Fitting a helical minibinder to a DUF1810 protein

A patch that mixes oily side chains with polar groups asks two things of a binder: it must cover the nonpolar surface closely, and it must offer new partners to the polar groups it shields from water. The target here, a DUF1810 domain-containing protein from Polynucleobacter, presents such a patch to a 72-residue minibinder. All structures and binding effects described here are predicted by computation; none has been measured in a laboratory.

Target sequence: MNHSVNHQELELNHFLEAQDEVWSEVLLELKNGRKETHWMWFIFPQLLGLGKSPMSIKYAIKNNEHAKAYWNQPILGARLRECFDLVEQSGKKPIEIFGDIDTKKYNSCKKLFKQFTNN

Starting binder sequence: SEEEEDKKFEEELLKLAEIFDEATTLEEAEELLKAFKEAMEKFGDNEKHRKQIESFIESLKKYIEELKKKQQ

Modelled complex:
């Protein structure tokens, strides 16, 4: 990666890389209404400070500007919107899809990005 | 193959990382530390795998110290 890359782009690439490895699995699991593999940290990212593990820190959204950049990134934003739509269209409560702990991550992510809906 | 070993490692690491986020008691955190040490025995000959496990162990040891202070 060359030195002309925007810092916001660098803070987003690790999401793209992680998601590209598992995107088909994510879609299948959400369409079936049951998470079975491990991807919450980078599919439904949450604000820095809410998780304690190295994974939670690695994939944290640092602030509102970072969240806005994520939401407006053509691939990441589209994927997050699709994931929210799939959860809402499932007819299941989030806890039925994700279980107790991951529902907290889902809700934190949704709360963070709610500010950009209808924008 | 190396690709198969990396996939097995990644699956185990991600599973342990989820447990890390779920651990709230000293007992849970110490059991998790044992699990990371077992992962080191299984995967630690690979330098890349070893460094990732060491990062988790270091973070978990800090968390364990925080939990111990709360008991005092």
């Amino acid at each position: 990666m060359n030195h002309s890359v925007n810092h916001q782009e660098l803070e987003l690439n690790h999401f793209l890389e992680a998601q590209d490895e598992v995107w088909s699995e994510v879609l299948l699991e959400l369409k079936n209404g049951r998470k079975e593999t491990h991807w919450m940290w980078f599919i439904f990212p949450q604000l820095l400070g809410l998780g304690k593990s190295p994974m939670s820190i690695k994939y944290a959204i640092k602030n509102n500007e970072h969240a806005k950049a994520y939401w407006n990134q053509p691939i990441l934003g589209a994927r997050l919107r699709e994931c929210f739509d799939l959860v809402e269209q499932s007819g299941k409560k989030p806890i039925e899809i994700f279980g107790d702990i991951d529902t907290k991550k889902y809700n934190s992510c949704k709360k963070l990005f709610k500010q950009f809906t209808n924008n | 193959s190396e690709e198969e070993e990396d996939k097995k490692f990644e699956e185990e690491l991600l599973k342990l990382a989820e447990i890390f986020d779920e651990a709230t008691t000293l007992e849970e955190a110490e059991e998790l530390l044992k699990a990371f040490k077992e992962a080191m025995e299984k995967f630690g000959d690979n330098e890349k795998h070893r460094k990732q496990i060491e990062s988790f162990i270091e973070s978990l040891k800090k968390y364990i110290e925080e939990l111990k202070k709360k008991q005092q």

At the outset, the binder's first helix lays L14 and A17 against the target's W41 and M55. Binder D21 hydrogen-bonds to target W41, S53 and S56 and to the backbone of K52 and S53. Binder F20 and the third helix cover the stretch from target K52 to M55. A script chooses the swaps, and each variant is built on and compared with the incumbent, the best design so far. Position numbers in swaps refer to the binder.

1. With E to D at position 11 and D to E at position 21, predicted affinity is lower. Position 11 only grazes target H38 either way. The longer acid at 21 keeps its hydrogen bonds to the side chains of target W41, S53 and S56 and now leans on W41, but loses the S53 backbone bond, the packing on S53 and a salt bridge to K105. This suggests a polar pocket sized for aspartate. The starting design remains the incumbent.

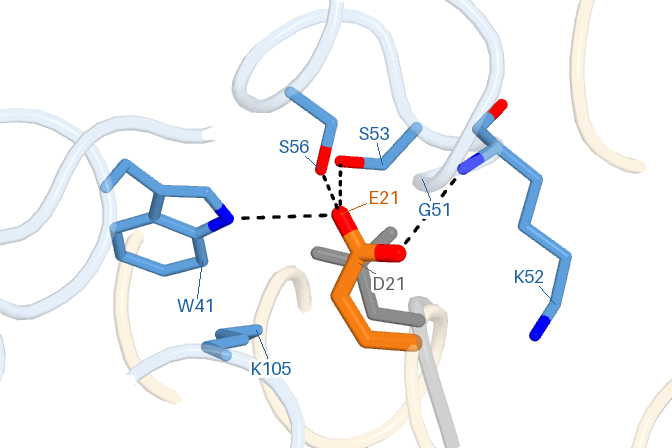
D to E at position 21, with the old side chain gray, the new one orange, and target residues including W41, S53, S56 and K105 blue. The close-ups each come from a single predicted structure, whose polar contacts are dashed; only those that persist from model to model count as bonds in the text.

2. Changing A to E at position 23 and Y to F at position 63 makes predicted affinity fall sharply. No reliable pose emerges. In the incumbent, the backbone of loop residue A23 hydrogen-bonds to target K52, and Y63 in the third helix rests on that same lysine. The new charge or the missing hydroxyl might disturb this arrangement, but the two cannot be separated. Neither swap is kept.

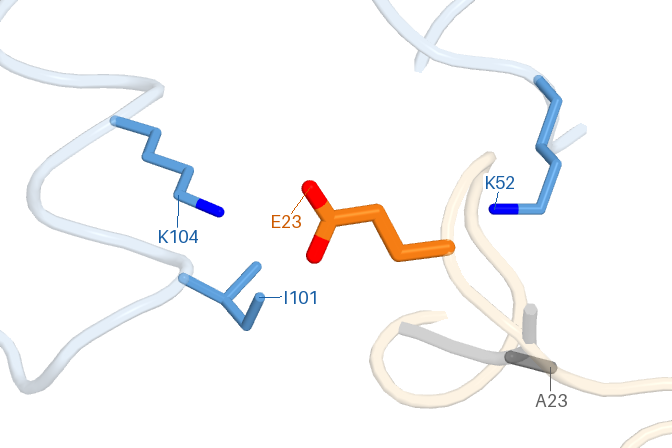
A to E at position 23, laid onto the incumbent's pose, near target K52, I101 and K104.

3. The swaps L to F at position 14 and E to A at position 18 improve predicted binding. Phenylalanine keeps leucine's contacts with target H38, W41 and M55 and also reaches F42, a natural match for an aromatic cluster. Alanine at 18 still packs on W41. It gives up a salt bridge to target K35 and its contacts with H38, but removes a negative charge from beside target D102. Binder K7 also gains a salt bridge to target E25. Fuller packing and less repulsion may both help, and this variant becomes the incumbent.

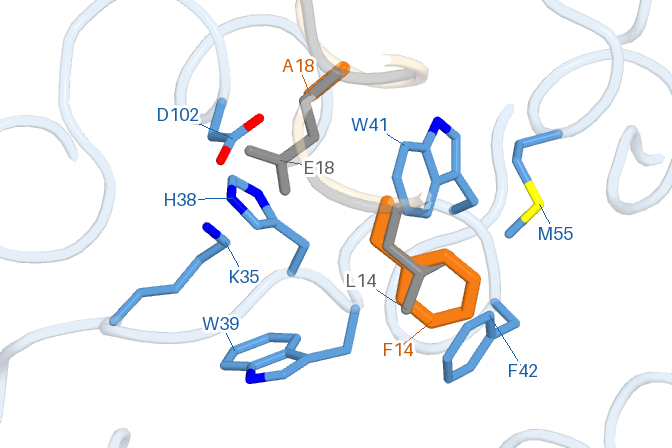
L to F at position 14 and E to A at position 18, with target K35, H38, W41, F42, M55 and D102.

4. When A to L at position 17 joins E to L at position 22, computed binding goes down steeply. The binder no longer has a dependable placement. A17 had sat against target W41 and M55, and E22 against I101. Since a methyl group already reaches the target from 17, leucine may be too large there, though the other swap could contribute. The incumbent stands.

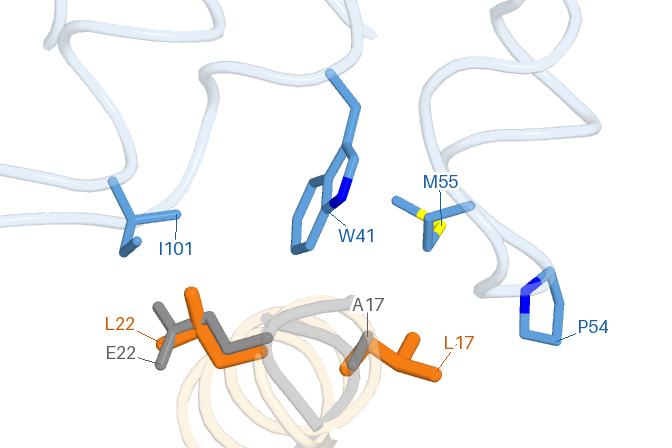
A to L at position 17 and E to L at position 22, with target W41, P54, M55 and I101.

5. This variant carries A to V at position 23, F to Y at position 56 and S to A at position 59, and its predicted affinity is higher. Valine preserves the backbone bond to target K52. Tyrosine stays on target P54 and exchanges packing on M55 for a hydrogen bond to its backbone. Alanine also stays on P54, offering the proline ring a nonpolar neighbor and probably favoring the binder's helix. No one swap can claim the gain, and all three are carried forward.

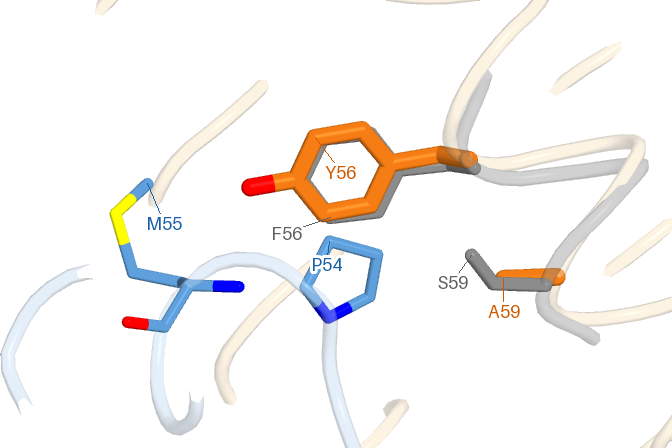
F to Y at position 56 and S to A at position 59, beside target P54 and M55.

6. Predicted affinity rises with E to K at position 10 and K to R at position 15. Binder E10 had placed its negative charge near target E21, and lysine turns that repulsion into a salt bridge. Arginine at 15 merely brushes target H38, as lysine did, so the charge reversal is the likelier cause. Both swaps enter the incumbent.

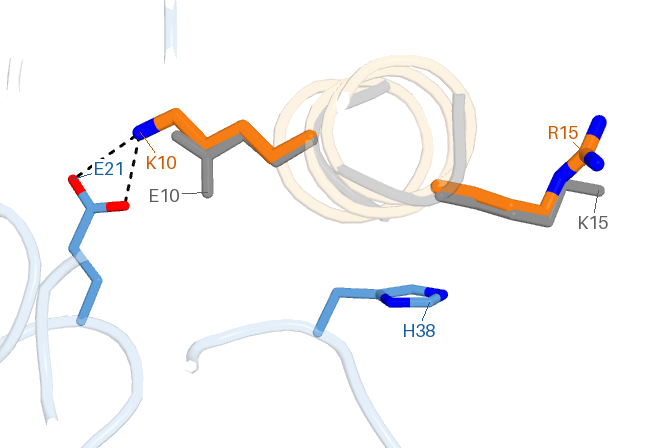
E to K at position 10 and K to R at position 15, with target E21 and H38.

7. Pairing A to L at position 17 with D to Y at position 21 greatly reduces predicted binding. The modelled complex has no trustworthy pose. Both swaps add bulk beside target W41, and tyrosine removes the compact carboxylate that bonded to W41, S53 and S56. Leucine at 17 has now accompanied a lost pose twice, though never alone. The variant is set aside.

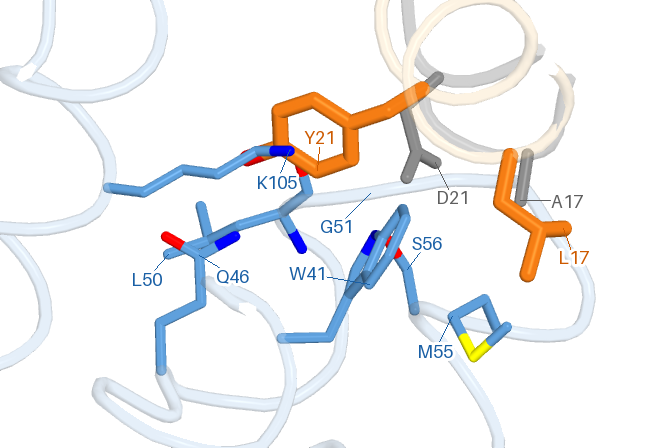
A to L at position 17 and D to Y at position 21, laid onto the incumbent's pose, near target W41, M55, S56 and K105.

8. For F to N at position 14 with D to Q at position 21, predicted affinity is far lower. The binder adopts a different pose. N14 hydrogen-bonds to the backbone of target G49, away from the aromatic cluster, while Q21 bonds to target Q46 and K111 and lies against L50, K104 and S108. Removing the ring and the charge together apparently leaves too little to hold the original placement. The incumbent is retained.

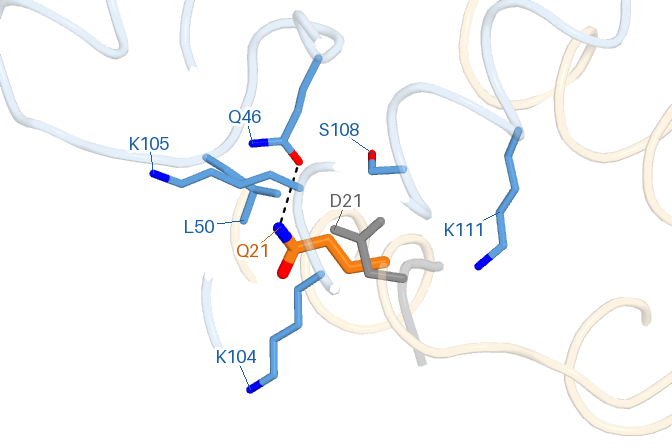
D to Q at position 21, with the old binder laid onto the new pose, near target Q46, L50, K104, S108 and K111.

9. Combining K to E at position 10, R to Y at position 15 and Y to F at position 63 sends computed binding well down. Glutamate at 10 forfeits the salt bridge to target E21 and finds no steady partner. Tyrosine at 15 packs on target H38, and F63 still rests on K52. The lost charge pair is the most visible explanation and agrees with variant 6, although the other swaps may add to the cost. None is adopted.

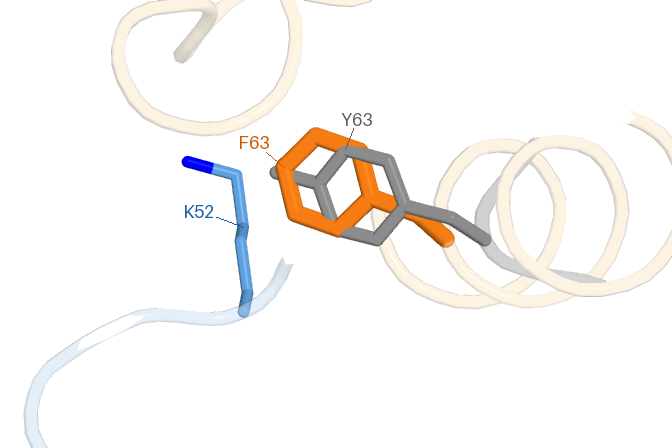
Y to F at position 63, beside target K52.

10. With D to T at position 21, E to R at position 22 and Y to M at position 56, predicted binding is heavily reduced. No convincing pose is found. Threonine lacks the charge and reach that aspartate brought to the pocket at target S53 and S56. Arginine adds positive charge to a region bearing target lysines, and methionine removes a ring from P54. Any of these could matter, and the incumbent stays.

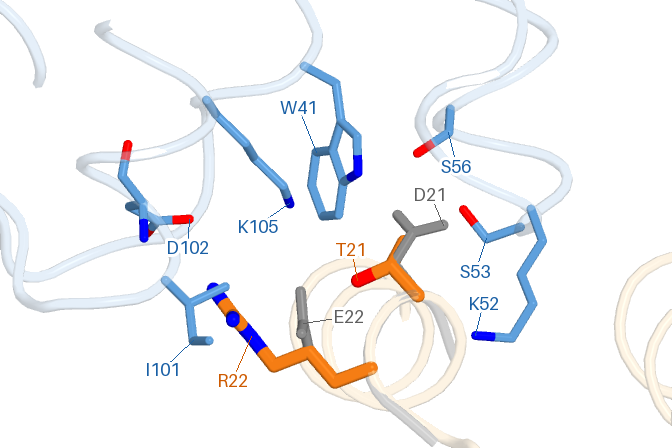
D to T at position 21 and E to R at position 22, laid onto the incumbent's pose, with target W41, K52, S53, S56, I101 and K105.

11. Exchanging F to Y at position 14 and Y to F at position 56 leaves predicted binding essentially unchanged. Y14 covers target W41, F42 and M55 but loses H38. F56 remains on target P54 and packs on M55 in place of the backbone hydrogen bond. Unless opposing effects cancel, the rings appear to matter more than the hydroxyls. The incumbent keeps F14 and Y56.

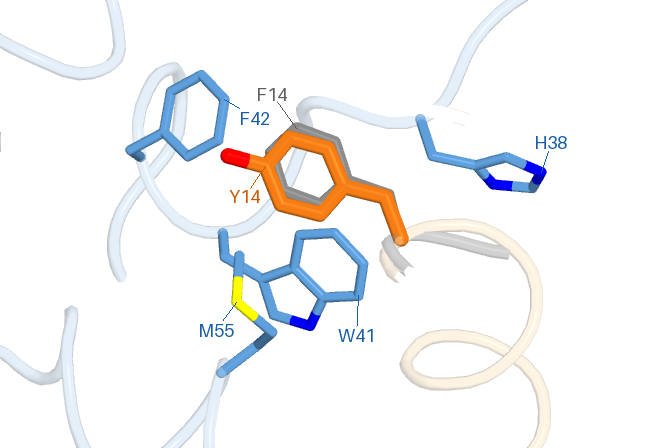
F to Y at position 14, among target H38, W41, F42 and M55.

12. Computed binding goes up after D to Y at position 6 and S to I at position 55. Neither old residue touched the target steadily. Y6 now lies against target E21 and hydrogen-bonds to it, while I55 adds a nonpolar contact with target P54. Each plausibly extends the interface with chemistry suited to its neighbor, though their shares are unknown. This variant is the new incumbent.

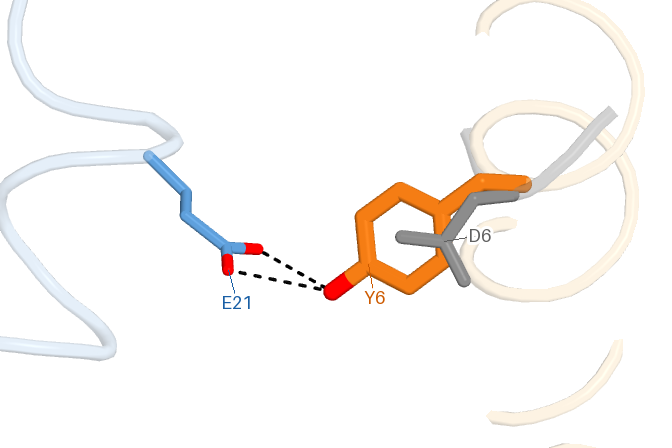
D to Y at position 6, beside target E21.

13. Predicted affinity holds about level with R to K at position 15 and E to A at position 22. Either basic residue at 15 only skims target H38. Alanine at 22 leaves target I101 and makes a glancing contact with K52. The I101 contact thus seems dispensable, and the arginine probably contributed little in variant 6. The incumbent is unaltered.

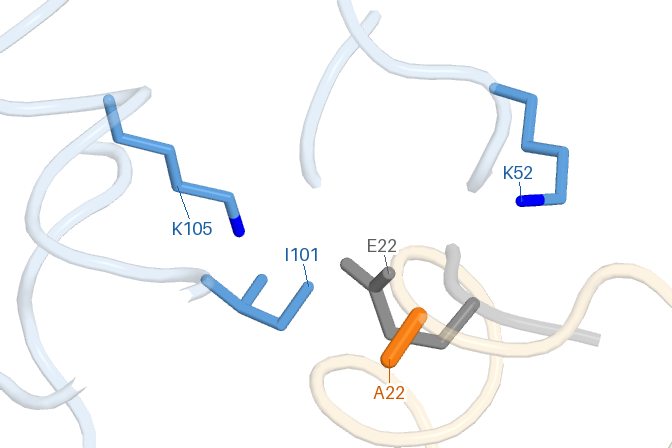
E to A at position 22, with target K52, I101 and K105.

14. Under F to Y at position 20 and E to T at position 22, predicted affinity falls. Y20 still packs along target K52, S53 and P54, but its backbone hydrogen bond to K52 is gone. T22 keeps contact with target I101. Nearby, binder D21 stops packing on S53 and forms a salt bridge to target K105, and binder A18 meets target H38. A small shift against the K52 loop may cost more than the new contacts return. Both swaps are dropped.

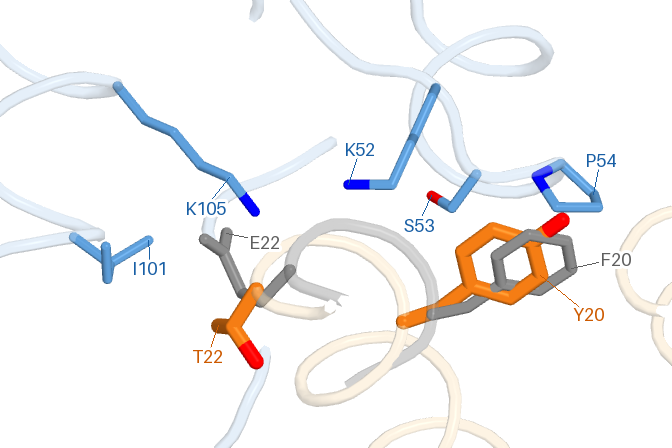
F to Y at position 20 and E to T at position 22, with target K52, S53, P54, I101 and K105.

15. A variant with F to Y at position 14 and V to I at position 23 shows about the same predicted affinity. Tyrosine again covers target W41, F42 and M55 without H38, supporting the idea that either ring serves. Isoleucine keeps the bond to target K52, which uses the binder's backbone and so can survive a modest change of side chain. The incumbent continues.

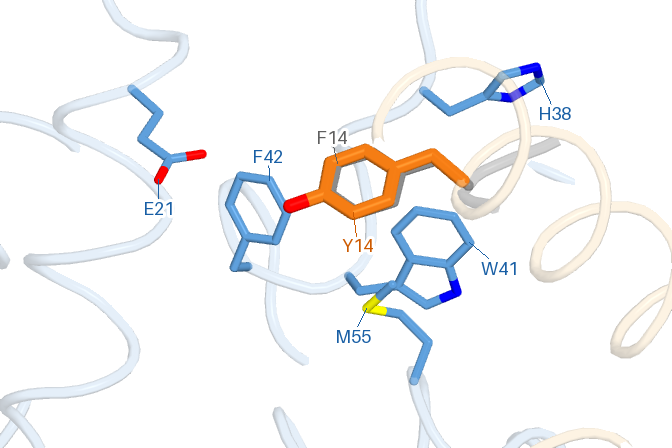
F to Y at position 14, with target E21, H38, W41, F42 and M55.

16. Introducing K to D at position 10 and E to Y at position 22 lowers predicted affinity by a wide margin. The salt bridge to target E21 disappears, and binder Y6 loses its hydrogen bond and packing there too. Y22 rests on target I101, and binder D21 gains the salt bridge to target K105, without rescuing the variant. As in variant 9, an acid at 10 probably repels the target's glutamate. Neither swap survives.

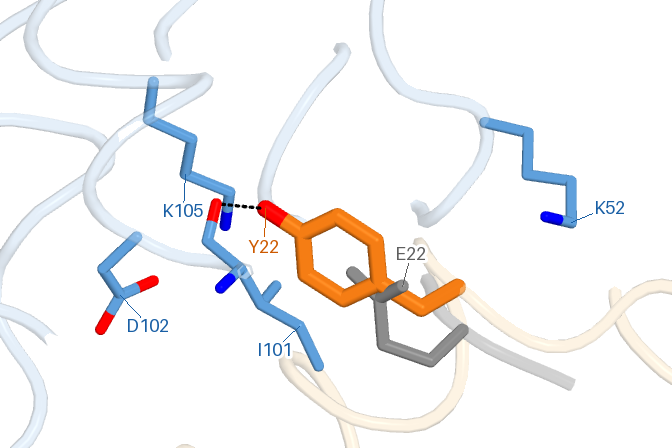
E to Y at position 22, near target K52, I101, D102 and K105.

17. With K to A at position 8 and Y to H at position 56, computed binding hardly moves. Position 8 has no steady target contact in either form. Histidine packs on target P54 just as Y56 does, the tyrosine's earlier bond to M55 being already absent in this incumbent. Several flat rings therefore seem able to cover the proline. The incumbent holds.

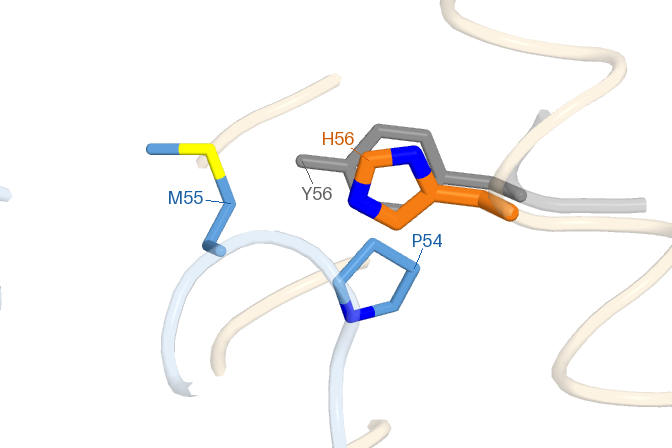
Y to H at position 56, beside target P54 and M55.

18. Predicted binding is strongly reduced by D to P at position 21 together with Y to F at position 63. The binder cannot be placed with confidence. Proline has no side-chain partner to offer target W41, S53 or S56, and it may distort the end of the first helix. The loss of the hydroxyl from Y63, which rests on target K52, may also count: all three variants carrying that swap fare much worse, though it never appears alone. Both swaps are rejected.

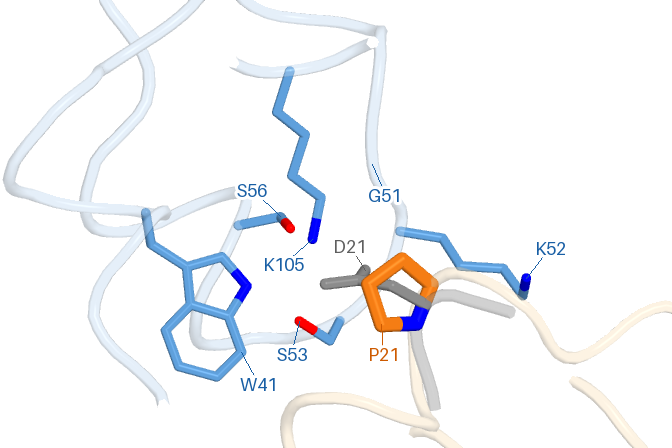
D to P at position 21, laid onto the incumbent's pose, with target W41, K52, S53, S56 and K105.

19. After F to L at position 14 and R to L at position 15, predicted affinity is much lower. L14 touches only target M55, giving up H38, W41 and F42, while L15 packs on H38. The starting leucine reached further, so context matters, but the loss of aromatic packing fits the earlier variants at 14. A cost from position 15 cannot be excluded. The incumbent remains.

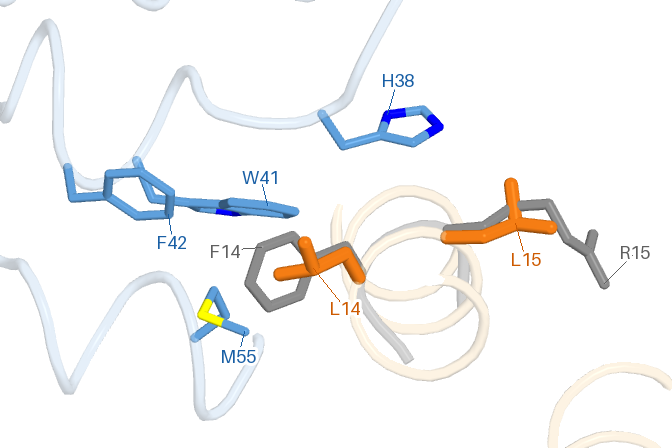
F to L at position 14 and R to L at position 15, with target H38, W41, F42 and M55.

The best design overall is variant 12, which also carries the swaps from variants 3, 5 and 6. Its modelled interface is confident, and its predicted affinity is far higher than that of the starting binder.

Final binder sequence: SEEEEYKKFKEELFRLAAIFDEVTTLEEAEELLKAFKEAMEKFGDNEKHRKQIEIYIEALKKYIEELKKKQQ

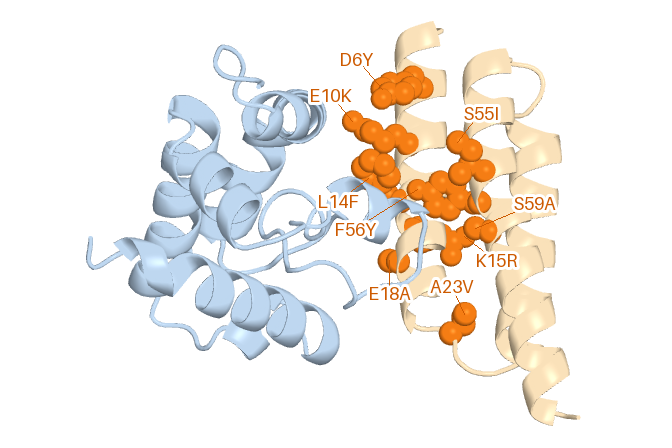
The final complex, with the target pale blue, the binder pale orange, and side chains that differ from the start shown as orange spheres.

Against this target, the predictions favor a short acid beside an aromatic ring on the binder's first helix. Aspartate at position 21 serves the polar pocket of target W41, S53 and S56, and every variant replacing it has lower predicted affinity. Phenylalanine or tyrosine at 14 covers target W41, F42 and M55, with small alanines at 17 and 18 alongside. Lysine at 10 and tyrosine at 6 complement target E21.

Around target K52 and P54, the predictions favor phenylalanine at binder position 20, a nonpolar residue at 23 with its backbone bonded to K52, isoleucine at 55, a flat ring at 56, alanine at 59 and tyrosine at 63. Positions 8 and 22 appear to accept alanine, and 15 either lysine or arginine. The swaps most clearly worth avoiding are an acid at 10, loss of the ring at 14 and replacement of the aspartate at 21. Leucine at 17, tyrosine at 20, glutamate at 23 and phenylalanine at 63 also warrant caution, although each was seen only alongside other swaps.